# Designing a helical binder for an MmcQ/YjbR family protein

A loop tyrosine, with an arginine on one side and a methionine on the other, was the landmark of this site. The target was an MmcQ/YjbR family DNA-binding protein from Pseudoduganella ginsengisoli, and the starting design was an 86-residue minibinder. All structures and outcomes here were computed, and none was measured.

Target: MNIEELKQWLRGFPEALETLHSEPTNILTYKVGGKTFAYFKTSEPERWRFSFRTTPDRFLELTGMPGVKPARYMGRYHWVTIVRVAQFQEDYLRELVQWSYDKALSQLSKAKQRAIGADSEAGQQ

Starting binder: MKLEEKIEKKLRRELKKELKKAVKAFLKKHKKPDPDQILQLKTILWELIMAKLKKRFKKLGPDFEKIAKKIADEVIEEVFDELFDQ

Modelled complex:
């Protein structure tokens, strides 16, 4: 999966909002209900490195793999960074990112969770 | 334009000291902060540092913003790396 394909897939999550943050953070975030579930670095030398949330156990497994490292500033909160998305196994990446989205969704108020769920069901036919 | 090396080193040390106090206070109040809170803190503190530098160096002509940005970027990155990565 290339970066443009990944961006398009991330925009497809229910109520996902893509936001570009300029200096000093220089990231492109994907949020649900104001909670970030994934982001890209947008400045050199780290441009297009991809980060998302994991469980503590999965964090340990993932950061032991080549091309996966603790996310800058976020490692103690179990965020990981994939250095080269195109070299990472696509089906596994989709599984990991789906979990990060579900975690962010679960942290919203029950009212917001129901609103997003209702919106998603209304859009399905 | 360049700042004298001794003056710049002292300024960077003062800024780091203030930033460390702010980040440590944040960590005291937020035991398990969300990534959004950390990113927002970084942005807020960067804007505060830029405001301080702009006020201090108001007379420095058109290259001032480049100098202020370099100092702010580097000091913020150093403090956040120190306090969040370990």
């Amino acid at each position: 999966m290339n970066i443009e394909e990944l961006k398009q897939w991330l925009r497809g999550f229910p109520e996902a909002l893509e936001t570009l943050h300029s200096e000093p953070t220089n990231i492109l975030t994907y949020k649900v209900g104001g909670k970030t579930f994934a982001y890209f670095k947008t400045s050199e030398p780290e441009r297009w490195r991809f980060s998302f949330r994991t469980t503590p156990d999965r964090f340990l497994e993932l950061t032991g793999m080549p091309g996966v490292k603790p996310a800058r500033y976020m490692g103690r909160y179990h965020w990981v960074t994939i250095v080269r998305v195109a070299q990472f196994q696509e089906d596994y990446l989709r599984e990991l990112v789906q979990w990060s989205y579900d975690k962010a969704l679960s942290q919203l108020s029950k009212a917001k969770q129901r609103a997003i769920g209702a919106d998603s069901e209304a859009g399905q036919q | 334009m360049k700042l004298e090396e001794k003056i710049e080193k002292k300024l960077r040390r003062e800024l780091k000291k203030e930033l460390k106090k702010a980040v440590k206070a944040f960590l005291k109040k937020h035991k398990k902060p969300d990534p959004d809170q950390i990113l927002q803190l970084k942005t807020i503190l960067w804007e505060l540092i830029m405001a301080k530098l702009k006020k201090r160096f108001k007379k420095l002509g058109p290259d001032f913003e480049k100098i202020a940005k370099k100092i702010a970027d580097e000091v913020i990155e150093e403090v956040f790396d120190e306090l969040f990565d370990q």

That tyrosine, the target's Y73, met binder helices 2 and 3. Every mutation was in the binder, and each design was built on and compared with the best so far, which I call the baseline.

## The polar contacts of helices 2 and 3

The first design was K69→R in helix 3, where the lysine packed against the target's E23 and formed a salt bridge with it. I'd call it neutral for predicted binding. Arginine kept both interactions, as one might expect from another long, positive side chain.

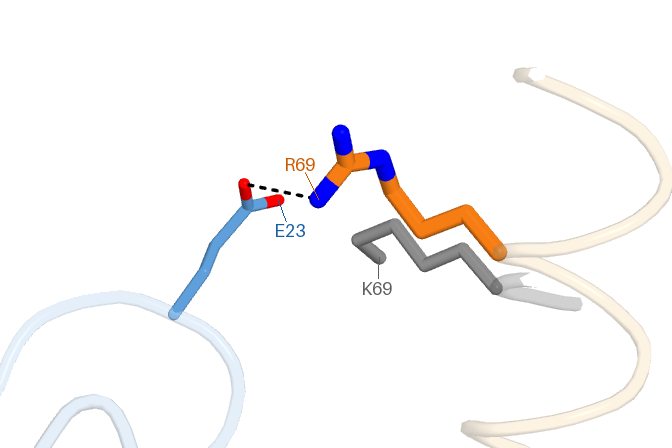
K69→R beside the target's E23, with the old side chain gray, the new one orange and target residues blue. Only one of the repeated predictions is pictured each time, with dashes for its possible hydrogen bonds; the discussion ignores those that don't recur across predictions.

E77→H and F84→L came together in helix 3. E77 had bridged to the target's R72 and hydrogen-bonded to Y73, while F84 lay against Y73 and bonded through its backbone to R76. What the pair produced was essentially unaltered predicted binding. Histidine lost the salt bridge but kept the hydrogen bond and packed on Y73, perhaps compensating. Leucine only grazed R76.

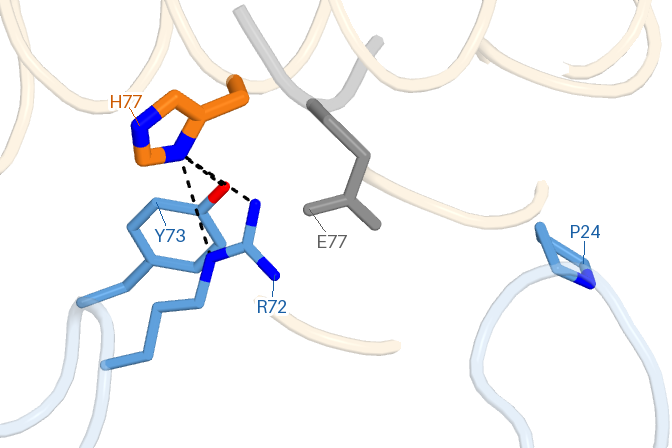
E77→H with the target's P24, R72 and Y73.

K69→N changed the lysine paired with the target's E23. Within the binder, this greatly decreased predicted affinity. No reliable bound arrangement emerged, plausibly because a short, neutral amide could not replace the salt bridge.

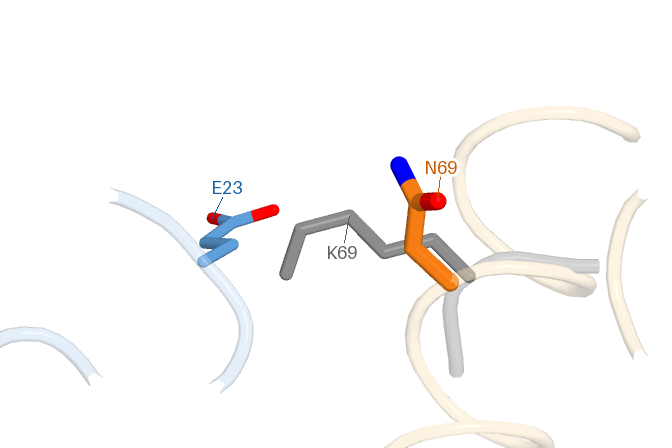
K69→N laid onto the baseline's pose, with the target's E23.

D36→A, in helix 2, removed an aspartate that hydrogen-bonded to the target's T36, including its backbone. With it applied, predicted binding stayed about flat. Alanine brushed the target's H21, I27, T29 and K31, and the binder's Q40 gained a hydrogen bond to H21, which may have offset the loss.

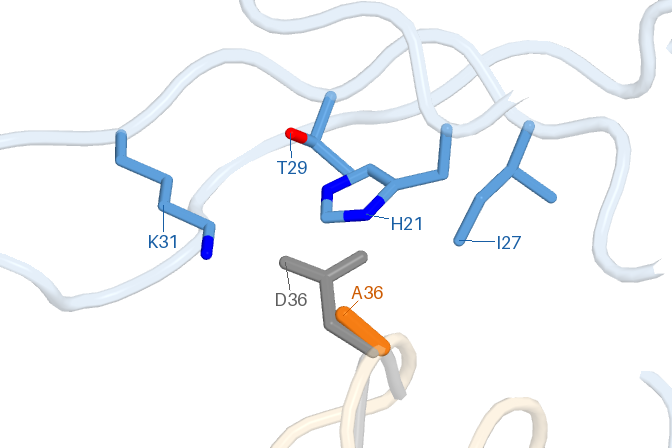
D36→A with the target's H21, I27, T29 and K31, the old binder laid onto the new pose.

K69→D reversed the charge facing the target's E23. When the binder took it on, modelled engagement was impaired, and the placement became uncertain. Neutral asparagine had also hurt, so I'd blame the missing long, positive side chain more than repulsion.

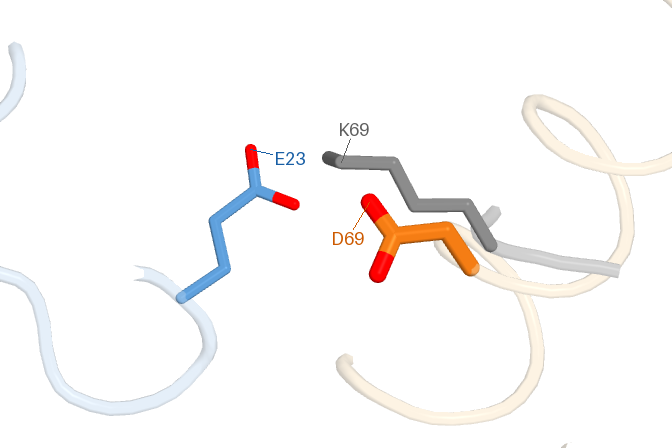
K69→D laid onto the baseline's pose, with the target's E23.

## The loop leading into helix 2

P35→A and D36→E altered the start of helix 2, where P35 rested on the target's M74 and W79 and D36 bonded to T36. With both present, the predicted hold loosened greatly, and the model could not settle on a complex. Lost proline packing or a poorly fitting glutamate could have been responsible.

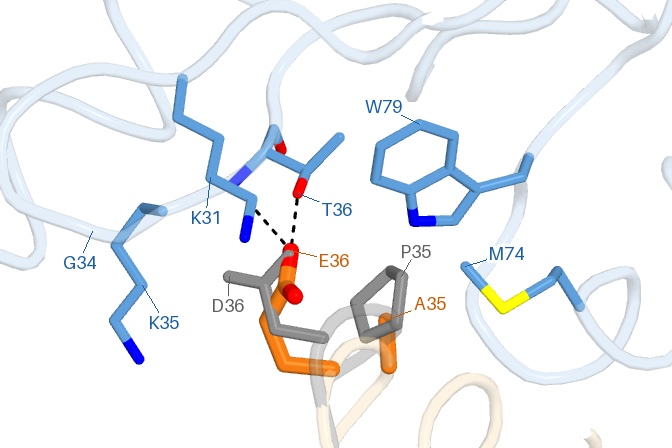
P35→A and D36→E with the target's K31, G34, K35, T36, M74 and W79.

P33→L replaced a loop proline lying on the target's Y77, and K42→D replaced a helix 2 lysine lying on T25 and Y73. I'd call the pair a loser for predicted binding. There was no trustworthy pose to inspect, though a freer loop or a short acid in place of lysine's long chain might explain it.

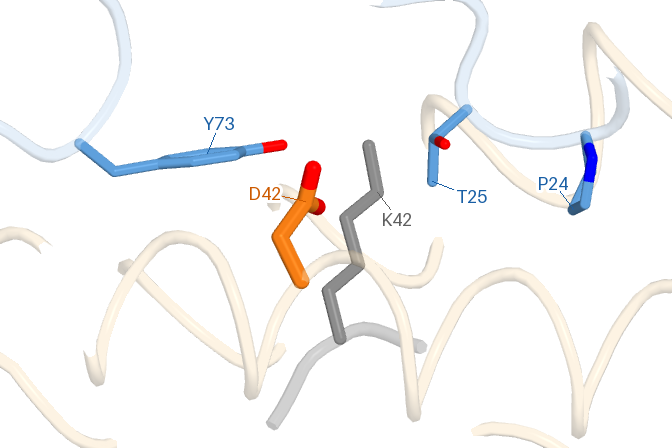
K42→D with the target's P24, T25 and Y73.

P33→T and F84→R changed the proline on the target's Y77 and the phenylalanine on Y73. What they produced was weaker predicted binding, with no dependable docking. Both put polar groups where nonpolar rings had met tyrosines, so either could have contributed.

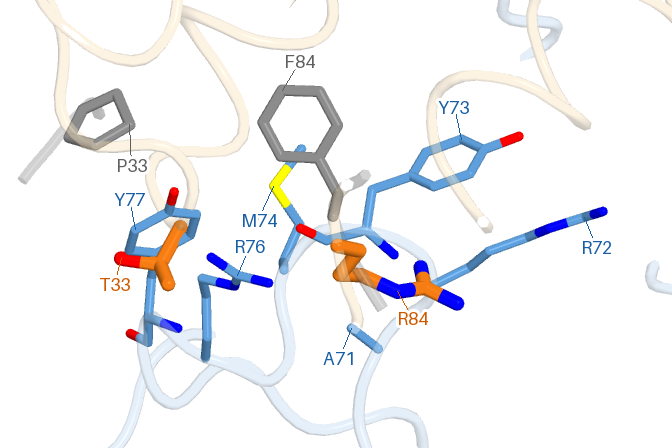
P33→T and F84→R laid onto the baseline's pose, with the target's A71, R72, Y73, M74, R76 and Y77.

## The nonpolar center and its neighbors

L39→F changed a helix 2 leucine that touched the target's I27 and M74. This greatly increased predicted affinity and became the baseline. Phenylalanine kept those neighbors and also reached the target's T25 and Y39, although the binder's K42 left Y73. The broader ring probably filled space that leucine had left open.

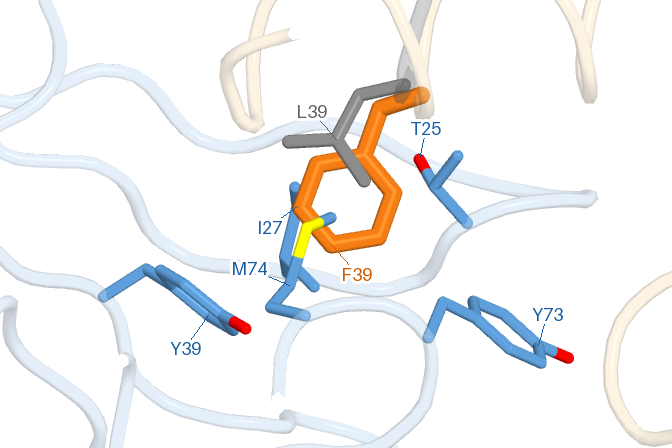
L39→F with the target's T25, I27, Y39, Y73 and M74.

P33→N and F84→I again changed the residues on the target's Y77 and Y73. With them applied, predicted binding went far down. Both replacements still touched their tyrosines, but the binder's D36 lost its bonds to T36, and I38 lost Y77. That suggested a shift around the start of helix 2, which I couldn't assign to either mutation.

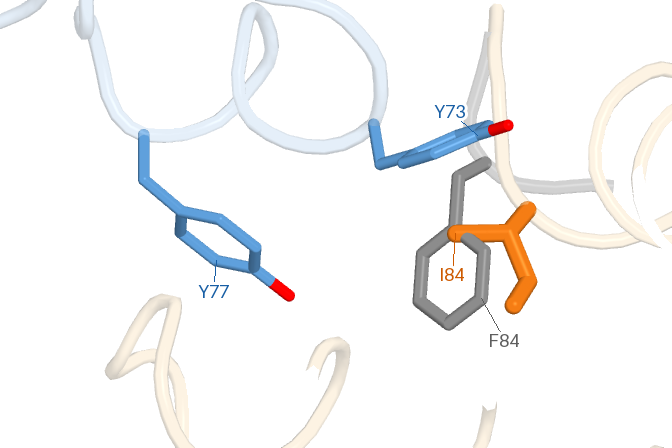
F84→I with the target's Y73 and Y77.

K31→R changed a binder loop lysine that only skimmed the target's Y77. When the binder took it on, modelled engagement was preserved. Arginine stayed just as peripheral. The binder's D34 gave up a salt bridge to the target's K35 and took over bonding to T36 from D36, apparently an even trade.

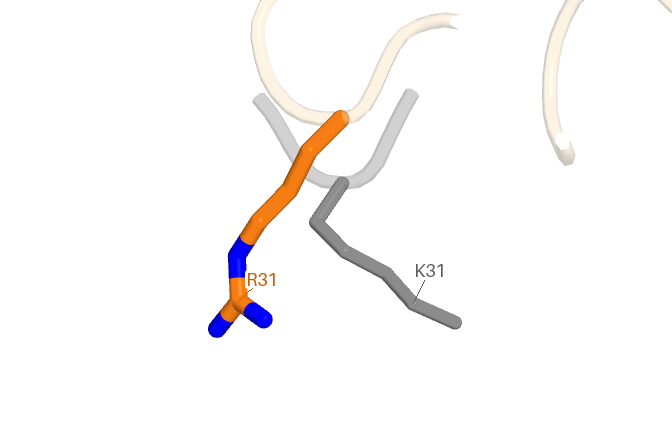
K31→R, with no target residue close enough to draw.

P35→R was paired with D81→A. The proline now sat against the target's Y39, M74 and W79, while D81, in helix 3, bridged to R72. With both present, the predicted hold loosened greatly and no convincing complex formed. A bulky charge in a nonpolar patch and a deleted salt bridge were both plausible causes.

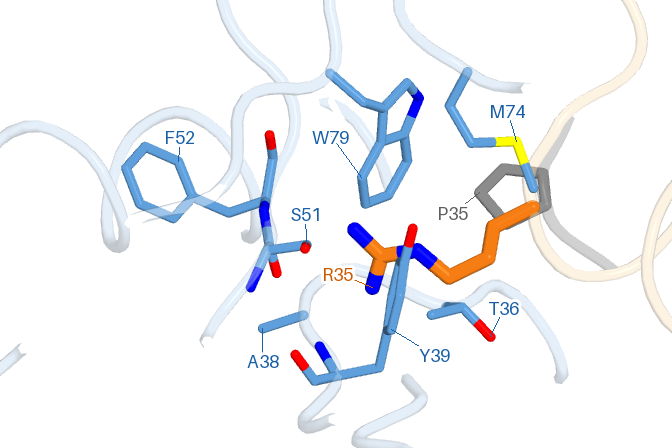
P35→R laid onto the baseline's pose, with the target's T36, A38, Y39, S51, F52, M74 and W79.

F80→L and F84→Y changed the helix 3 phenylalanines packed against the target's Y73. I'd call this a heavy loser for predicted binding. Leucine still touched Y73, but the new tyrosine left it and made a backbone hydrogen bond to R76. The binder's I38 also lost Y77, and F39 traded M74 for T29, so the disturbance seemed to spread to helix 2.

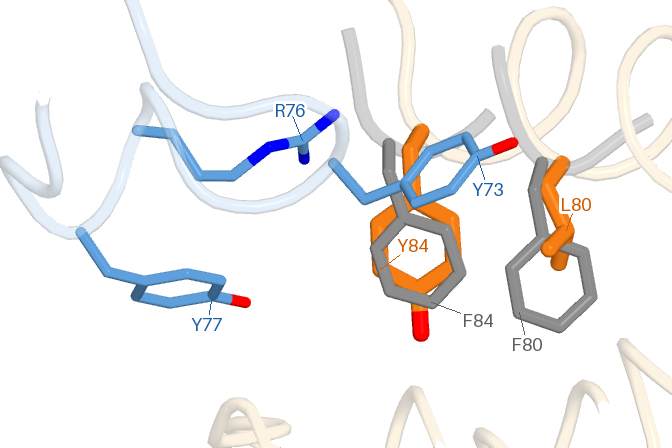
F80→L and F84→Y with the target's Y73, R76 and Y77.

P35→V and I38→V came together in helix 2. P35 had touched the target's Y39, M74 and W79, and I38 had touched Y73, M74 and Y77. What they produced was tighter predicted binding, and both joined F39 in the baseline. V35 kept the proline's neighbors and added T36, while V38 retained only M74 and the binder's F39 lost M74. The valines may have seated the helix better, but neither was tested alone.

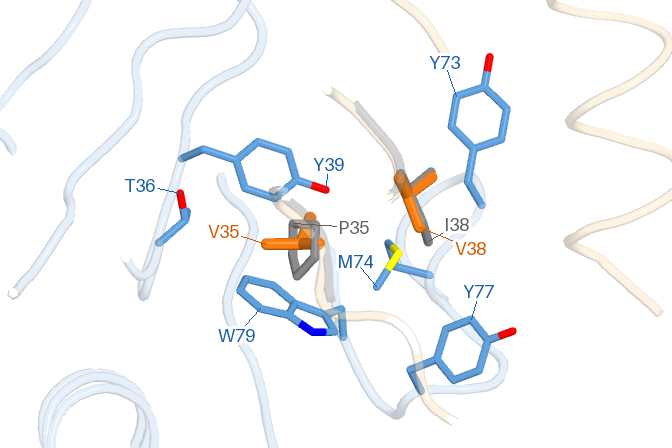
P35→V and I38→V with the target's T36, Y39, Y73, M74, Y77 and W79.

## Helix 1 and the edges of the interface

R13→K changed a helix 1 residue with no lasting target contact. It did not appreciably alter predicted affinity. Lysine likewise stayed clear of the target and kept the same charge.

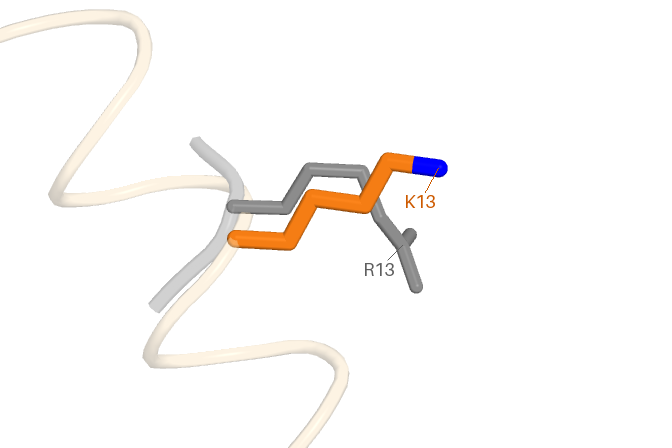
R13→K, with no target residue close enough to draw.

F84→Y, on its own, added a hydroxyl to the ring packed on the target's Y73. With it applied, predicted binding fell steeply. The ring moved to Y77, and the binder's K42 lost contact with P24. The hydroxyl probably fitted poorly beside Y73, and it may also account for the earlier loss with F80→L.

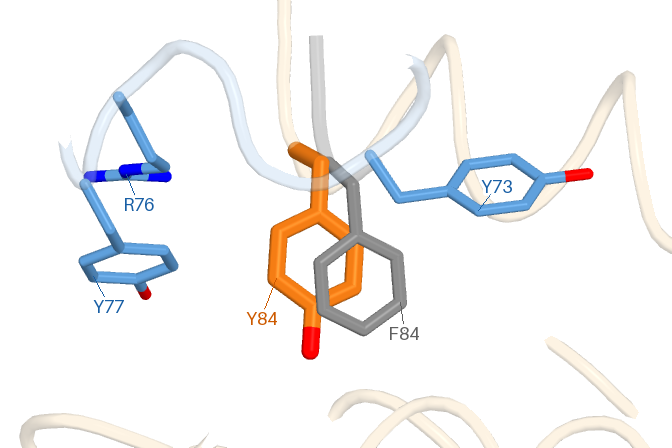
F84→Y with the target's Y73, R76 and Y77.

E5→K reversed a charge in helix 1, at a position with no persistent target contact. Modelled engagement was preserved. The lysine found no partner either, presumably being too remote to matter.

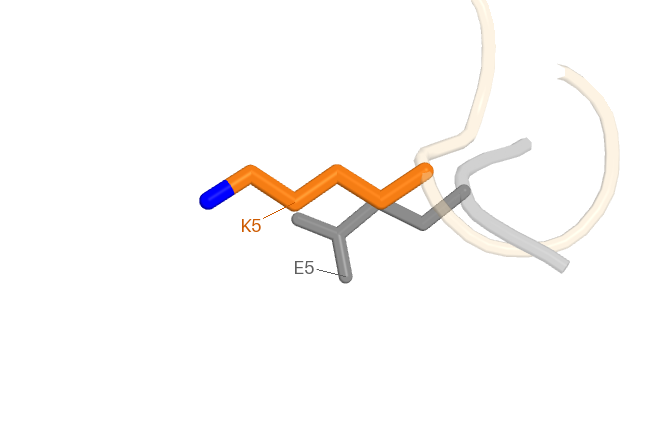
E5→K, with no target residue close enough to draw.

W46→F was combined with K69→R. The tryptophan, in helix 2, covered the target's E23 and P24, and the lysine bridged to E23. With both present, the predicted hold stayed about the same. All those interactions survived, suggesting that a smaller aromatic ring was enough.

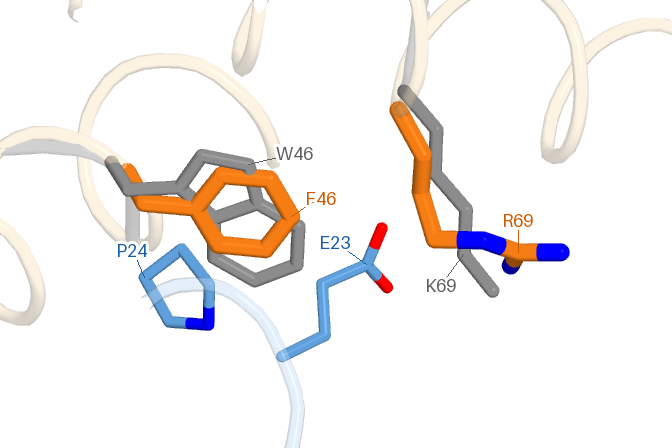
W46→F and K69→R with the target's E23 and P24.

W46→F was also paired with D73→T, changing the ring on the target's E23 and P24 along with a helix 3 aspartate that had no steady contact. I'd call this neutral for predicted binding. Phenylalanine again covered the same residues and threonine stayed uninvolved, while the binder's V38 picked up the target's Y73 to no evident benefit.

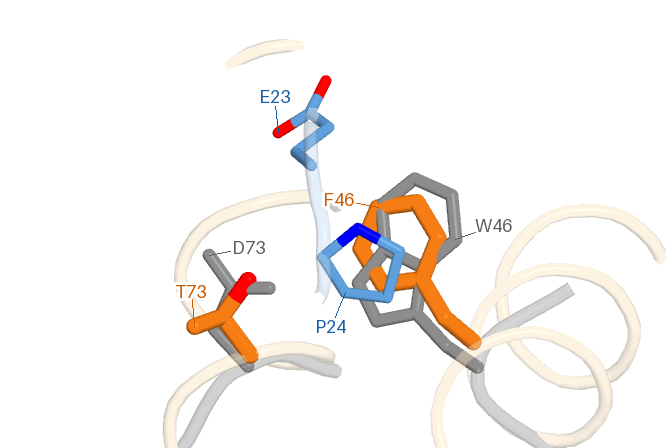
W46→F and D73→T with the target's E23 and P24.

## The whole interface

The best design carried P35→V, I38→V and L39→F. Its predicted binding was far better than the starting binder's, and its interface was confidently modelled.

Final binder: MKLEEKIEKKLRRELKKELKKAVKAFLKKHKKPDVDQVFQLKTILWELIMAKLKKRFKKLGPDFEKIAKKIADEVIEEVFDELFDQ

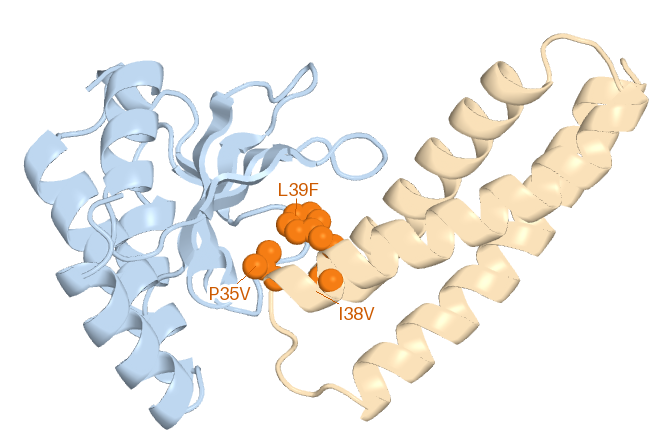
The final complex, with the target pale blue, the binder pale orange and side chains that differ from the start as orange spheres.

The predictions favored a nonpolar face on helix 2. The clearest gain came from phenylalanine at binder position 39, against the target's T25, I27 and Y39. Valines at 35 and 38 helped as a pair, both touching the target's M74, with V35 also reaching W79. Position 46 accepted tryptophan or phenylalanine over the target's P24.

On helix 3, the predictions favored lysine or arginine at 69 facing the target's E23, and phenylalanines at 80 and 84 against Y73, although leucine at 84 was tolerated in an early pair. The binder's E77 and D81 both bridged to the target's R72, but the E77 bridge appeared dispensable, as did D36's hydrogen bonds.

The clearest things to avoid were asparagine or aspartate at binder position 69 and tyrosine at 84. I'd also keep P33, K42 and D81, and avoid alanine or arginine at 35, though those predicted losses all came from paired mutations.